A binder for this site on the antiterminator LoaP faces a mixed chemical problem. A target helix and nearby loops present tyrosine rings and aliphatic side chains right beside arginine, lysine and glutamate. Covering nonpolar surface is generally favorable, but shielding a charge from water is costly unless it finds a partner.

Target sequence: MNWYVIYVQTGYEEIVQRYIKYKYQGEYTTLTPKRMLFEKRDGKYVSVIRKMFPGYVFIQYNMDNYSYHLINDLPKVRKILCNGLDFIHVDADEMNPILDLLDTNGIIGDSAAKMNAATTEFISGPLKGREHLICKINKHTRRAKIRLELLGETKMIDLGFKLDGML

Starting sequence of the 65-residue minibinder: MTIKERIEEIEKELPEIKEEIKEFVKEFKEQGDDEEADDVYDFGMMVYREMEKILIELKKELAKQ

The two are predicted to dock like this:
């Protein structure tokens, strides 16, 4: 069963998910991927949850013309990605890495790392065993930038991590 | 999923969406986007009322059993 992208007005992703769930009696599975980050607020770092893909709601269904119109005609939905009459699905090799990072709540949590001047080693969390995704580590902001592919485009996403000692 | 289980799920999720709507409104207001804050409140509450309507219909259906 394929995944598709619903493009929605930014800021309305979760509300659109609930609307789809209840209006269509749970027939559609939807996802708004999120990740935990550290952000500086009032002079100190706090943990926050941010959307990975603002304006995107992922939907899993055997998409047909009927279901397309049911979803596409909803308020705050801008479009379902398609090429004419062909619905554009997310390839499994793009979707599965995203799904593998998410917890049961659709959130990529913080990883834990040990570091020295030359080396960062992830000891737990979503980044452990997925270091090949990482392009850059910022020790100051506690962020690892990963590279993902989505709809044939490279997406650069920051994920949060905690320092849990020295190597 | 039974009618009772659907009722319980909606009763759990109604306060959750209400809290989420408040958070979304707060986020838009903090960005100075007061019109978007009003719009997200109106849309969010429309969804909330749709969930309440479904809940009422499920309770009527359960009472018929």

All structures and effects on binding here are computational predictions, not measurements. The binder meets the target with two helices, and each round mutates the best binder so far, called the template.

## Round 1: Ile17

Assume Ile17 to Arg is introduced. Is binding predicted to drop? Yes, it is. In binder helix 1, Ile17 rests against target Arg18, and with arginine the binder has no reliable placement. Replacing a nonpolar contact with a like charge probably causes repulsion.

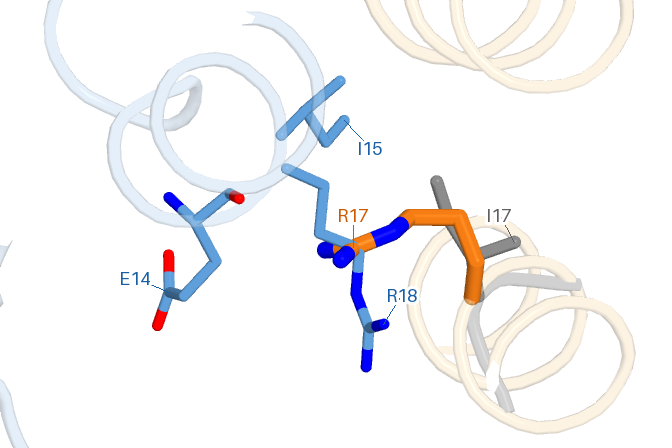
Ile17 to Arg, overlaid on the template's pose, with the old side chain gray, the new one orange, and target Glu14, Ile15 and Arg18 blue. Only one of the repeated predictions is pictured each time, with dashes for its possible hydrogen bonds; only those that persist from model to model count as bonds in the text.

## Round 2: Glu9 and Glu16

Do Glu9 to Leu and Glu16 to Pro reduce affinity? Yes, predicted affinity falls sharply. These helix 1 glutamates form salt bridges with target Lys21 and Arg18, respectively, and the variant cannot be docked with confidence. Both charges vanish and proline tends to break helices, but those costs cannot be separated here.

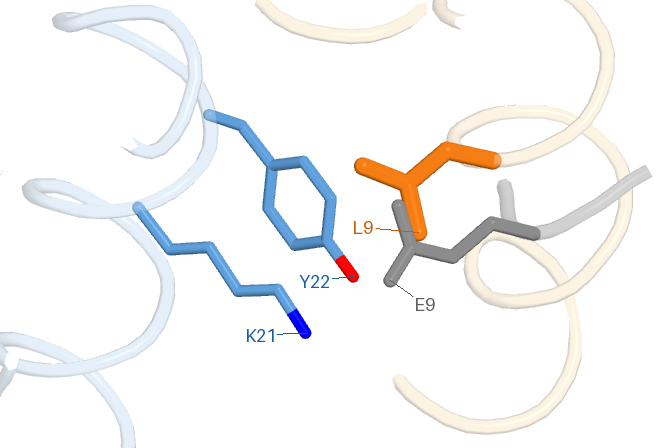
Glu9 to Leu, with target Lys21 and Tyr22.

## Round 3: Glu9

Does the binder bind better with Glu9 to Tyr? No, it is predicted to bind worse. Tyrosine cannot reproduce the salt bridge to target Lys21, and no clear binding mode emerges. This single mutation suggests that the charge at position 9 matters.

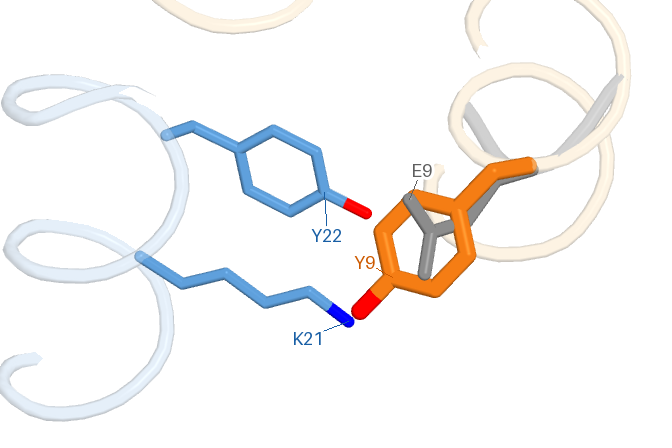
Glu9 to Tyr, overlaid on the template's pose, with target Lys21 and Tyr22.

## Round 4: Glu36

Is Glu36 to Asp neutral for binding? No, it is predicted to be detrimental. Glu36, in helix 2, only grazes target Tyr12, yet shortening it by one carbon leaves the binder's position uncertain. So light a contact does not explain the loss.

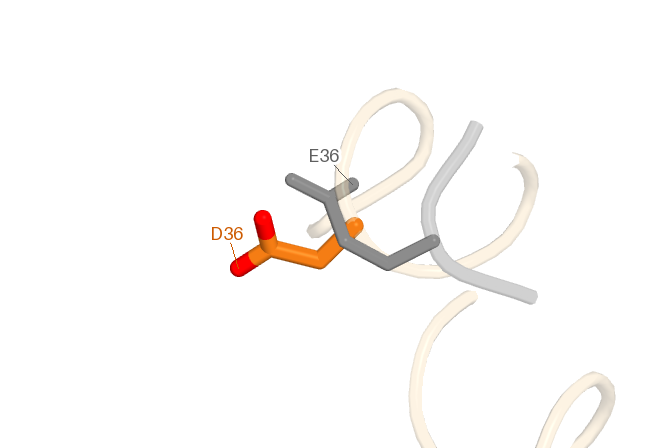
Glu36 to Asp, with no target residue near enough to draw.

## Round 5: Phe24 and Phe43

Assume Phe24 to Tyr and Phe43 to Leu are introduced. Is binding predicted to drop? Yes, it is expected to weaken. Phe24 in helix 1 lies against target Glu14 and Ile15, while Phe43 in helix 2 nestles among target Tyr12, Ile15, Val16, Tyr19, Pro75 and Lys76. The variant yields no convincing complex. Leucine may underfill that pocket, though the added hydroxyl at position 24 could also be responsible.

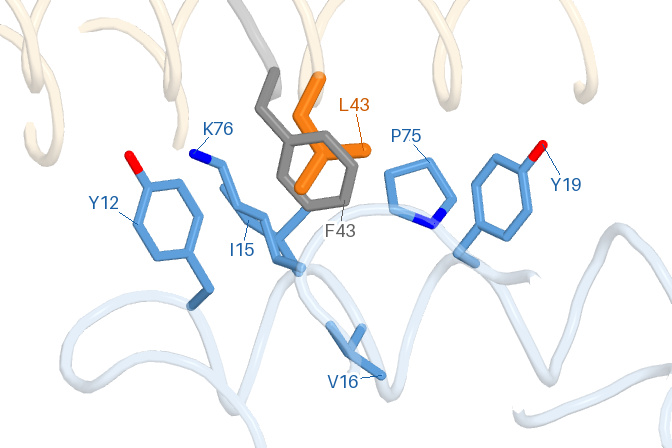
Phe43 to Leu, with target Tyr12, Ile15, Val16, Tyr19, Pro75 and Lys76.

## Round 6: Ile10 and Phe24

Do Ile10 to Ala and Phe24 to Leu reduce affinity? No, predicted affinity rises greatly, and both enter the template. In helix 1, Ala10 keeps isoleucine's contact with target Tyr22, while Leu24 meets target Gly11 instead of Glu14 and Ile15. Binder Asp39 loses its hydrogen bond to target Tyr12. Smaller side chains may let the helix settle more comfortably, but neither mutation can be credited alone.

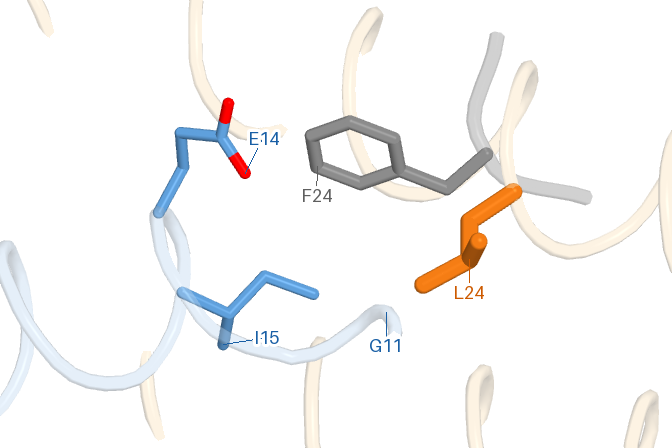
Phe24 to Leu, with target Gly11, Glu14 and Ile15.

## Round 7: Glu20 and Phe28

Does the binder bind better with Glu20 to Val and Phe28 to Tyr? Yes, predicted binding improves, and both helix 1 mutations are kept. Position 20 trades a salt bridge with target Arg18 for packing against target Ile15. Tyr28 brushes target Gln9 and Thr10, where Phe28 has no consistent contact.

Elsewhere, binder Glu13 and Ile17 gain packing against target Arg18 and Ile15, respectively, and binder Glu36 pairs with target Lys76, although binder Phe43 leaves target Tyr19. Fuller coverage of target Ile15 may outweigh the losses.

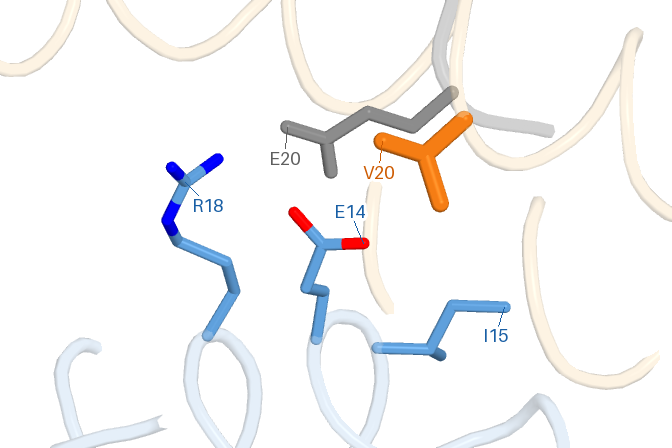
Glu20 to Val, with target Glu14, Ile15 and Arg18.

## Round 8: Phe43

Is Phe43 to Met a neutral change? No, it is predicted to be highly detrimental. Methionine still reaches target Tyr12, Ile15, Pro75 and Lys76 but misses Val16, and binder Val47 loses touch with target Ile15. A flexible chain apparently fills this pocket less well than a broad, rigid ring.

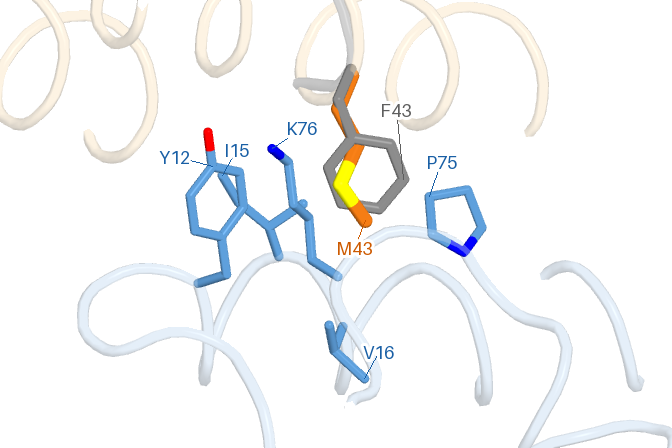
Phe43 to Met, with target Tyr12, Ile15, Val16, Pro75 and Lys76.

## Round 9: Glu13

Assume Glu13 to Lys is introduced. Is binding predicted to drop? Yes, steeply. From helix 1, Glu13 forms salt bridges with target Arg18 and Lys21 and a hydrogen bond with target Tyr22. The variant docks differently, with Lys13 just skimming target Tyr68, Lys79 and Cys82. Reversing the charge probably drives it from the basic patch.

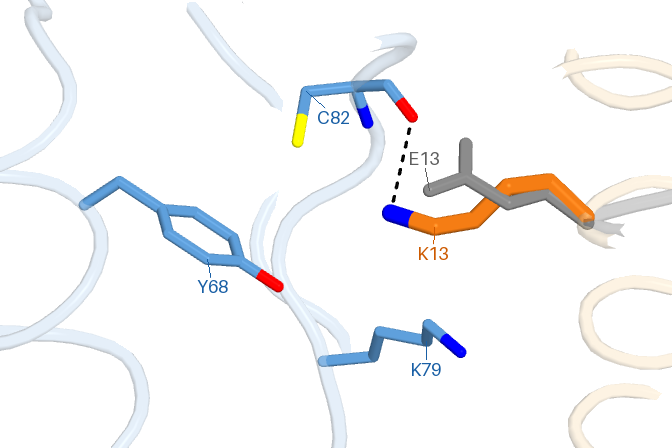
Glu13 to Lys, with the template overlaid on the new pose, near target Tyr68, Lys79 and Cys82.

## Round 10: Glu36 and Phe43

Do Glu36 to Tyr and Phe43 to Glu reduce affinity? Yes, computed affinity decreases greatly. In the template, Glu36 hydrogen-bonds to target Gln9 and Tyr12 and pairs with target Lys76, while Phe43 fills its pocket. The variant has no dependable placement. Putting a charge in that largely nonpolar pocket is a likely penalty, perhaps compounded by removing the salt bridge.

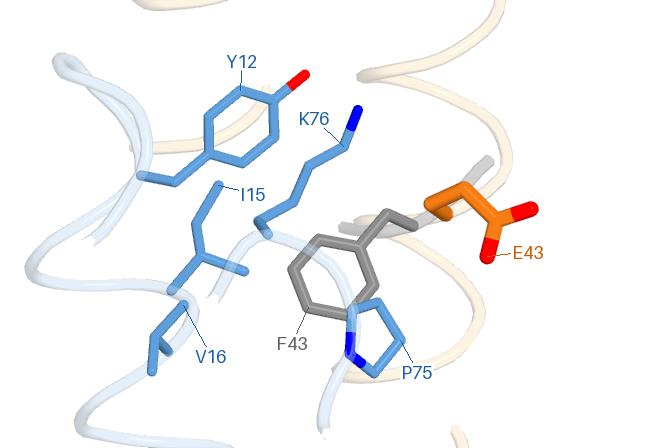
Phe43 to Glu, overlaid on the template's pose, with target Tyr12, Ile15, Val16, Pro75 and Lys76.

## Round 11: Glu16 and Leu24

Does the binder bind better with Glu16 to Ala and Leu24 to Asp? No, the prediction is far worse. Glu16 pairs with target Arg18 and Leu24 covers target Gly11, whereas the variant's contacts cannot be assigned reliably. Alanine cannot make the salt bridge, and aspartate may be poorly hydrated there or repelled by target Glu14.

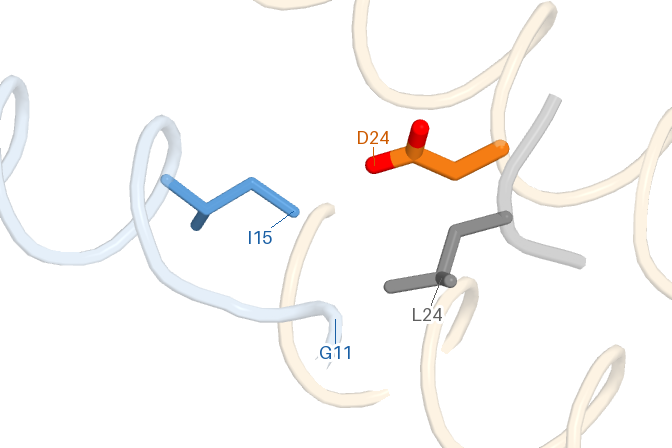
Leu24 to Asp, with target Gly11 and Ile15.

## Round 12: Ala10 and Glu13

Are Ala10 to Arg and Glu13 to Asp neutral together? No, predicted binding suffers badly. Their contacts around target Arg18, Lys21 and Tyr22 give way to a different pose, where Arg10 hydrogen-bonds to the backbone of target Asp86 and Asp13 pairs with target Lys79. Aspartate may be too short for the original network, or arginine too bulky and positive beside it.

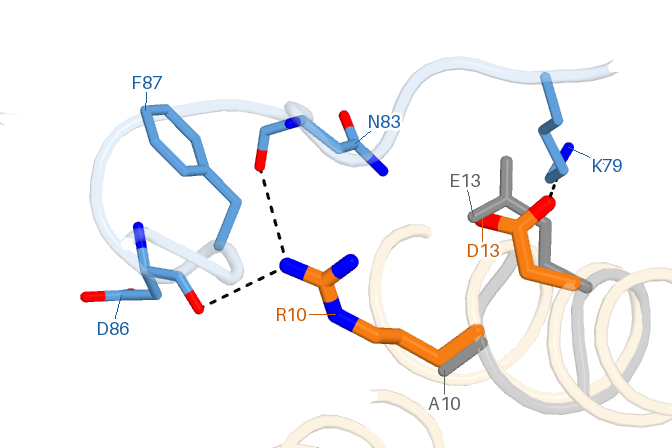
Glu13 to Asp and Ala10 to Arg, with the template overlaid on the new pose, near target Lys79, Asn83, Asp86 and Phe87.

## Round 13: Val20 and Asp39

Assume Val20 to Tyr and Asp39 to Val are introduced. Is binding predicted to drop? Yes, by a wide margin. Val20 sits against target Ile15, and Asp39 in helix 2 forms a salt bridge with target Lys76. No trustworthy arrangement is found for the variant, which could reflect crowding by tyrosine, the missing charge, or both.

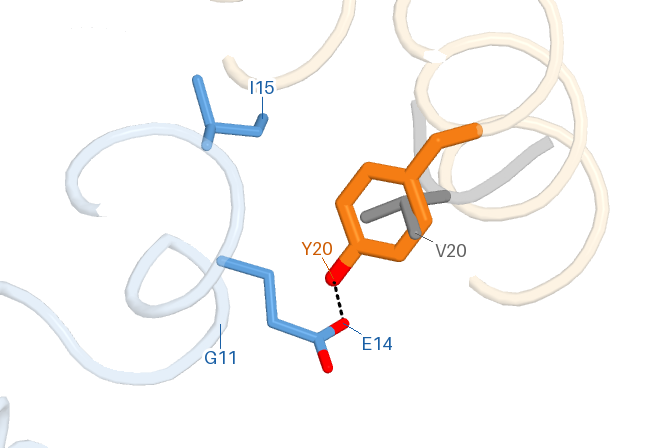
Val20 to Tyr, with target Gly11, Glu14 and Ile15.

## Round 14: Met46

Does Met46 to Glu reduce affinity? No, predicted affinity increases, and Glu46 joins the template. Methionine at this helix 2 position leans on target Tyr19, which glutamate hardly reaches, so the contacts do not explain the gain. Extra negative charge may suit a site rich in basic residues, though no new salt bridge appears.

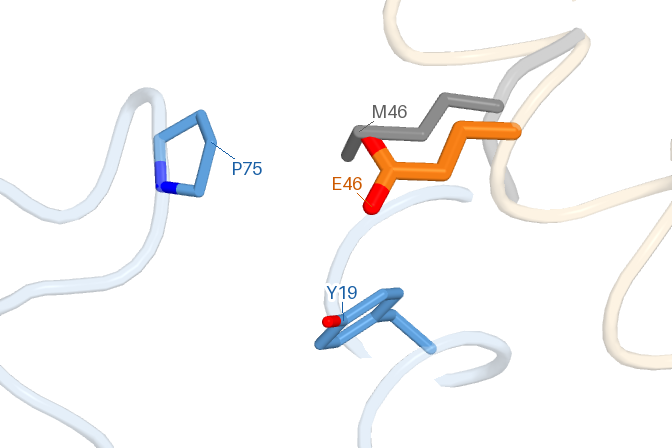
Met46 to Glu, with target Tyr19 and Pro75.

## Round 15: Glu50 and Ile54

Does the binder bind better with Glu50 to Leu and Ile54 to Val? No, predicted binding is about the same, so the template stands. In helix 2, Leu50 keeps glutamate's contact with target Lys23 and adds target Tyr19 and Tyr22. Val54 retains target Tyr22 but loses Gln25, and binder Val20 slips off target Ile15. The gains and losses may cancel.

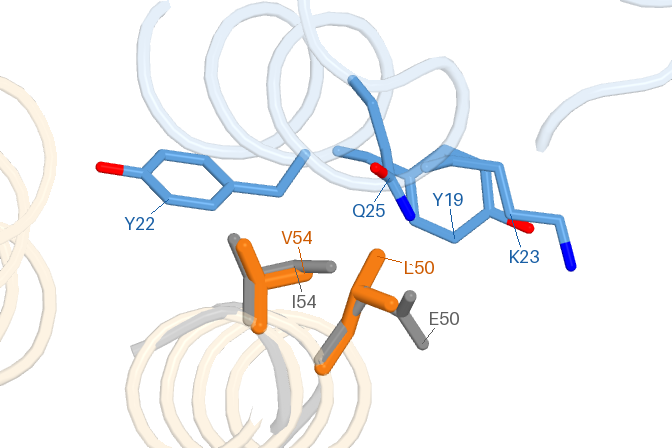
Glu50 to Leu and Ile54 to Val, with target Tyr19, Tyr22, Lys23 and Gln25.

## Round 16: Arg6 and Glu13

Is combining Arg6 to Tyr with Glu13 to Thr neutral? No, it is computed to be very damaging. Arg6, early in helix 1, makes only glancing contact with target Gln25, while Glu13 engages target Arg18, Lys21 and Tyr22. The variant's pose is unresolved. Short, uncharged threonine is the likelier cause, although it is not tested alone.

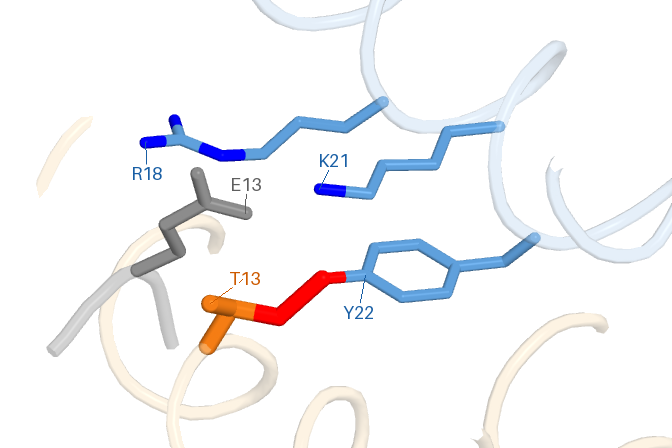
Glu13 to Thr, with target Arg18, Lys21 and Tyr22.

## Round 17: Glu50 and Met51

Assume Glu50 to Asp and Met51 to Asn are introduced. Is binding predicted to drop? Yes, severely. Along helix 2, Glu50 lies against target Lys23, and Met51 against target Arg18 and Tyr22. The variant cannot be positioned with certainty, plausibly because short polar side chains lack the reach and nonpolar surface for that packing.

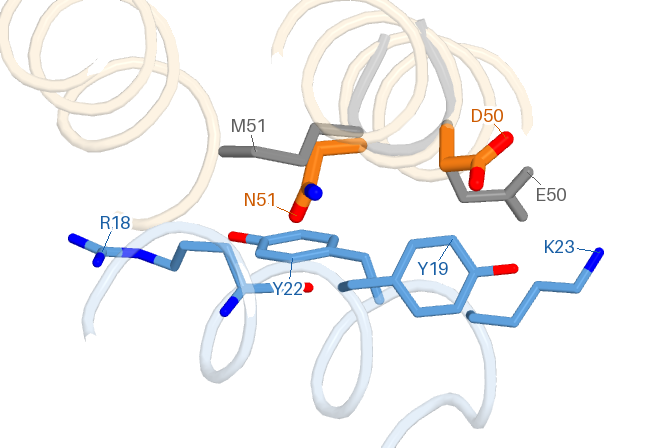
Met51 to Asn and Glu50 to Asp, overlaid on the template's pose, with target Arg18, Tyr19, Tyr22 and Lys23.

## Round 18: Asp39

Does Asp39 to Glu reduce affinity? No, predicted affinity holds roughly steady, and the template keeps Asp39. Either acid forms the salt bridge with target Lys76, although the variant loses a backbone hydrogen bond between binder Val40 and target Tyr12. Charge seems to matter more than length here.

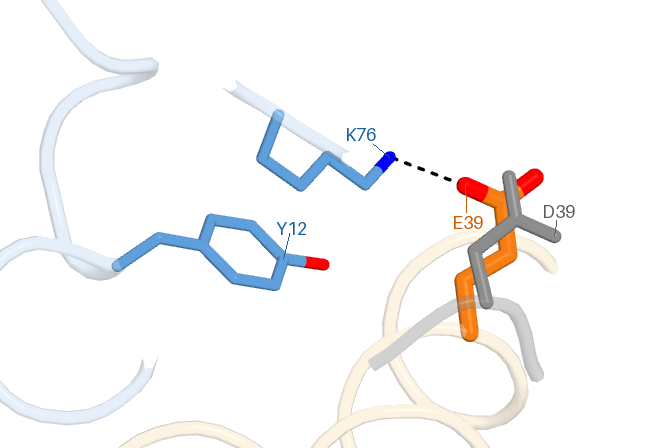
Asp39 to Glu, with target Tyr12 and Lys76.

## Round 19: Glu13 and Tyr28

Does the binder bind better with Glu13 to Ile and Tyr28 to Trp? No, modelled binding is much worse. Ile13 touches target Lys21 and Tyr22 without glutamate's salt bridges or hydrogen bond. Trp28 gives up the hydrogen bond to target Gln9 and finds no lasting partner.

Binder Ile17 and Ile21 also lose target Ile15, and Ile17 loses target Glu14. New contacts from binder Arg6 to target Gln25 and binder Glu50 to target Tyr19 apparently cannot compensate.

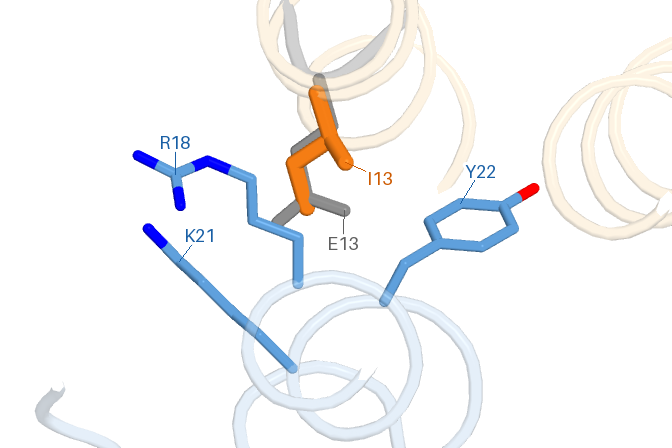
Glu13 to Ile, with the template overlaid on the new pose, near target Arg18, Lys21 and Tyr22.

## What the target favors

The best design is the template from round 14, predicted to bind far better than the start and modelled with a confident interface. It carries Ile10 to Ala, Glu20 to Val, Phe24 to Leu, Phe28 to Tyr and Met46 to Glu.

Final sequence: MTIKERIEEAEKELPEIKEVIKELVKEYKEQGDDEEADDVYDFGMEVYREMEKILIELKKELAKQ

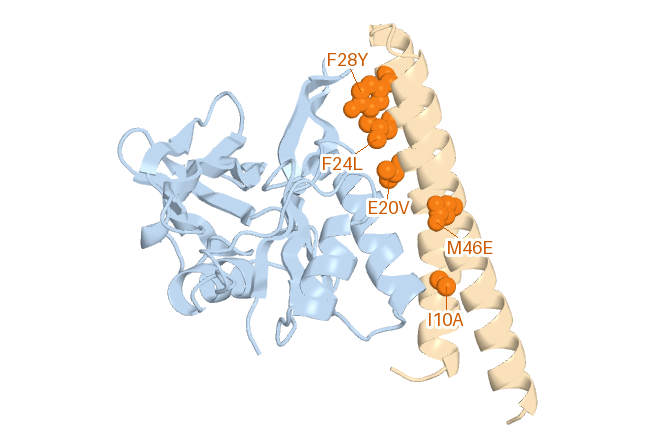
The final complex, with the target pale blue, the binder pale orange and the side chains that differ from the start as orange spheres.

The predictions favor a nonpolar center built on binder Phe43, whose ring sits among target Tyr12, Ile15, Tyr19 and Pro75. Binder Ile17, Val20, Ile21 and Val47 surround target Ile15, while binder Ala10, Met51 and Ile54 cover target Tyr22. In helix 1, Ala10 with Leu24 and Val20 with Tyr28 are favored as pairs.

Around that center, the predictions favor acids. Binder Glu13 links target Arg18, Lys21 and Tyr22, and every variant replacing it fares far worse. Binder Glu9 and Glu16 serve the same basic patch, while binder Glu36 and either acid at position 39 pair with target Lys76. Glutamate is also preferred to methionine at binder position 46.

In the binder, the predictions argue against positive charge at positions 13 and 17, removing the charge at 9, shortening Glu36 and giving up the ring at 43. Paired mutations also suggest, less certainly, avoiding proline within helix 1, bulk at 20, charge at 24 and short polar side chains at 50 and 51.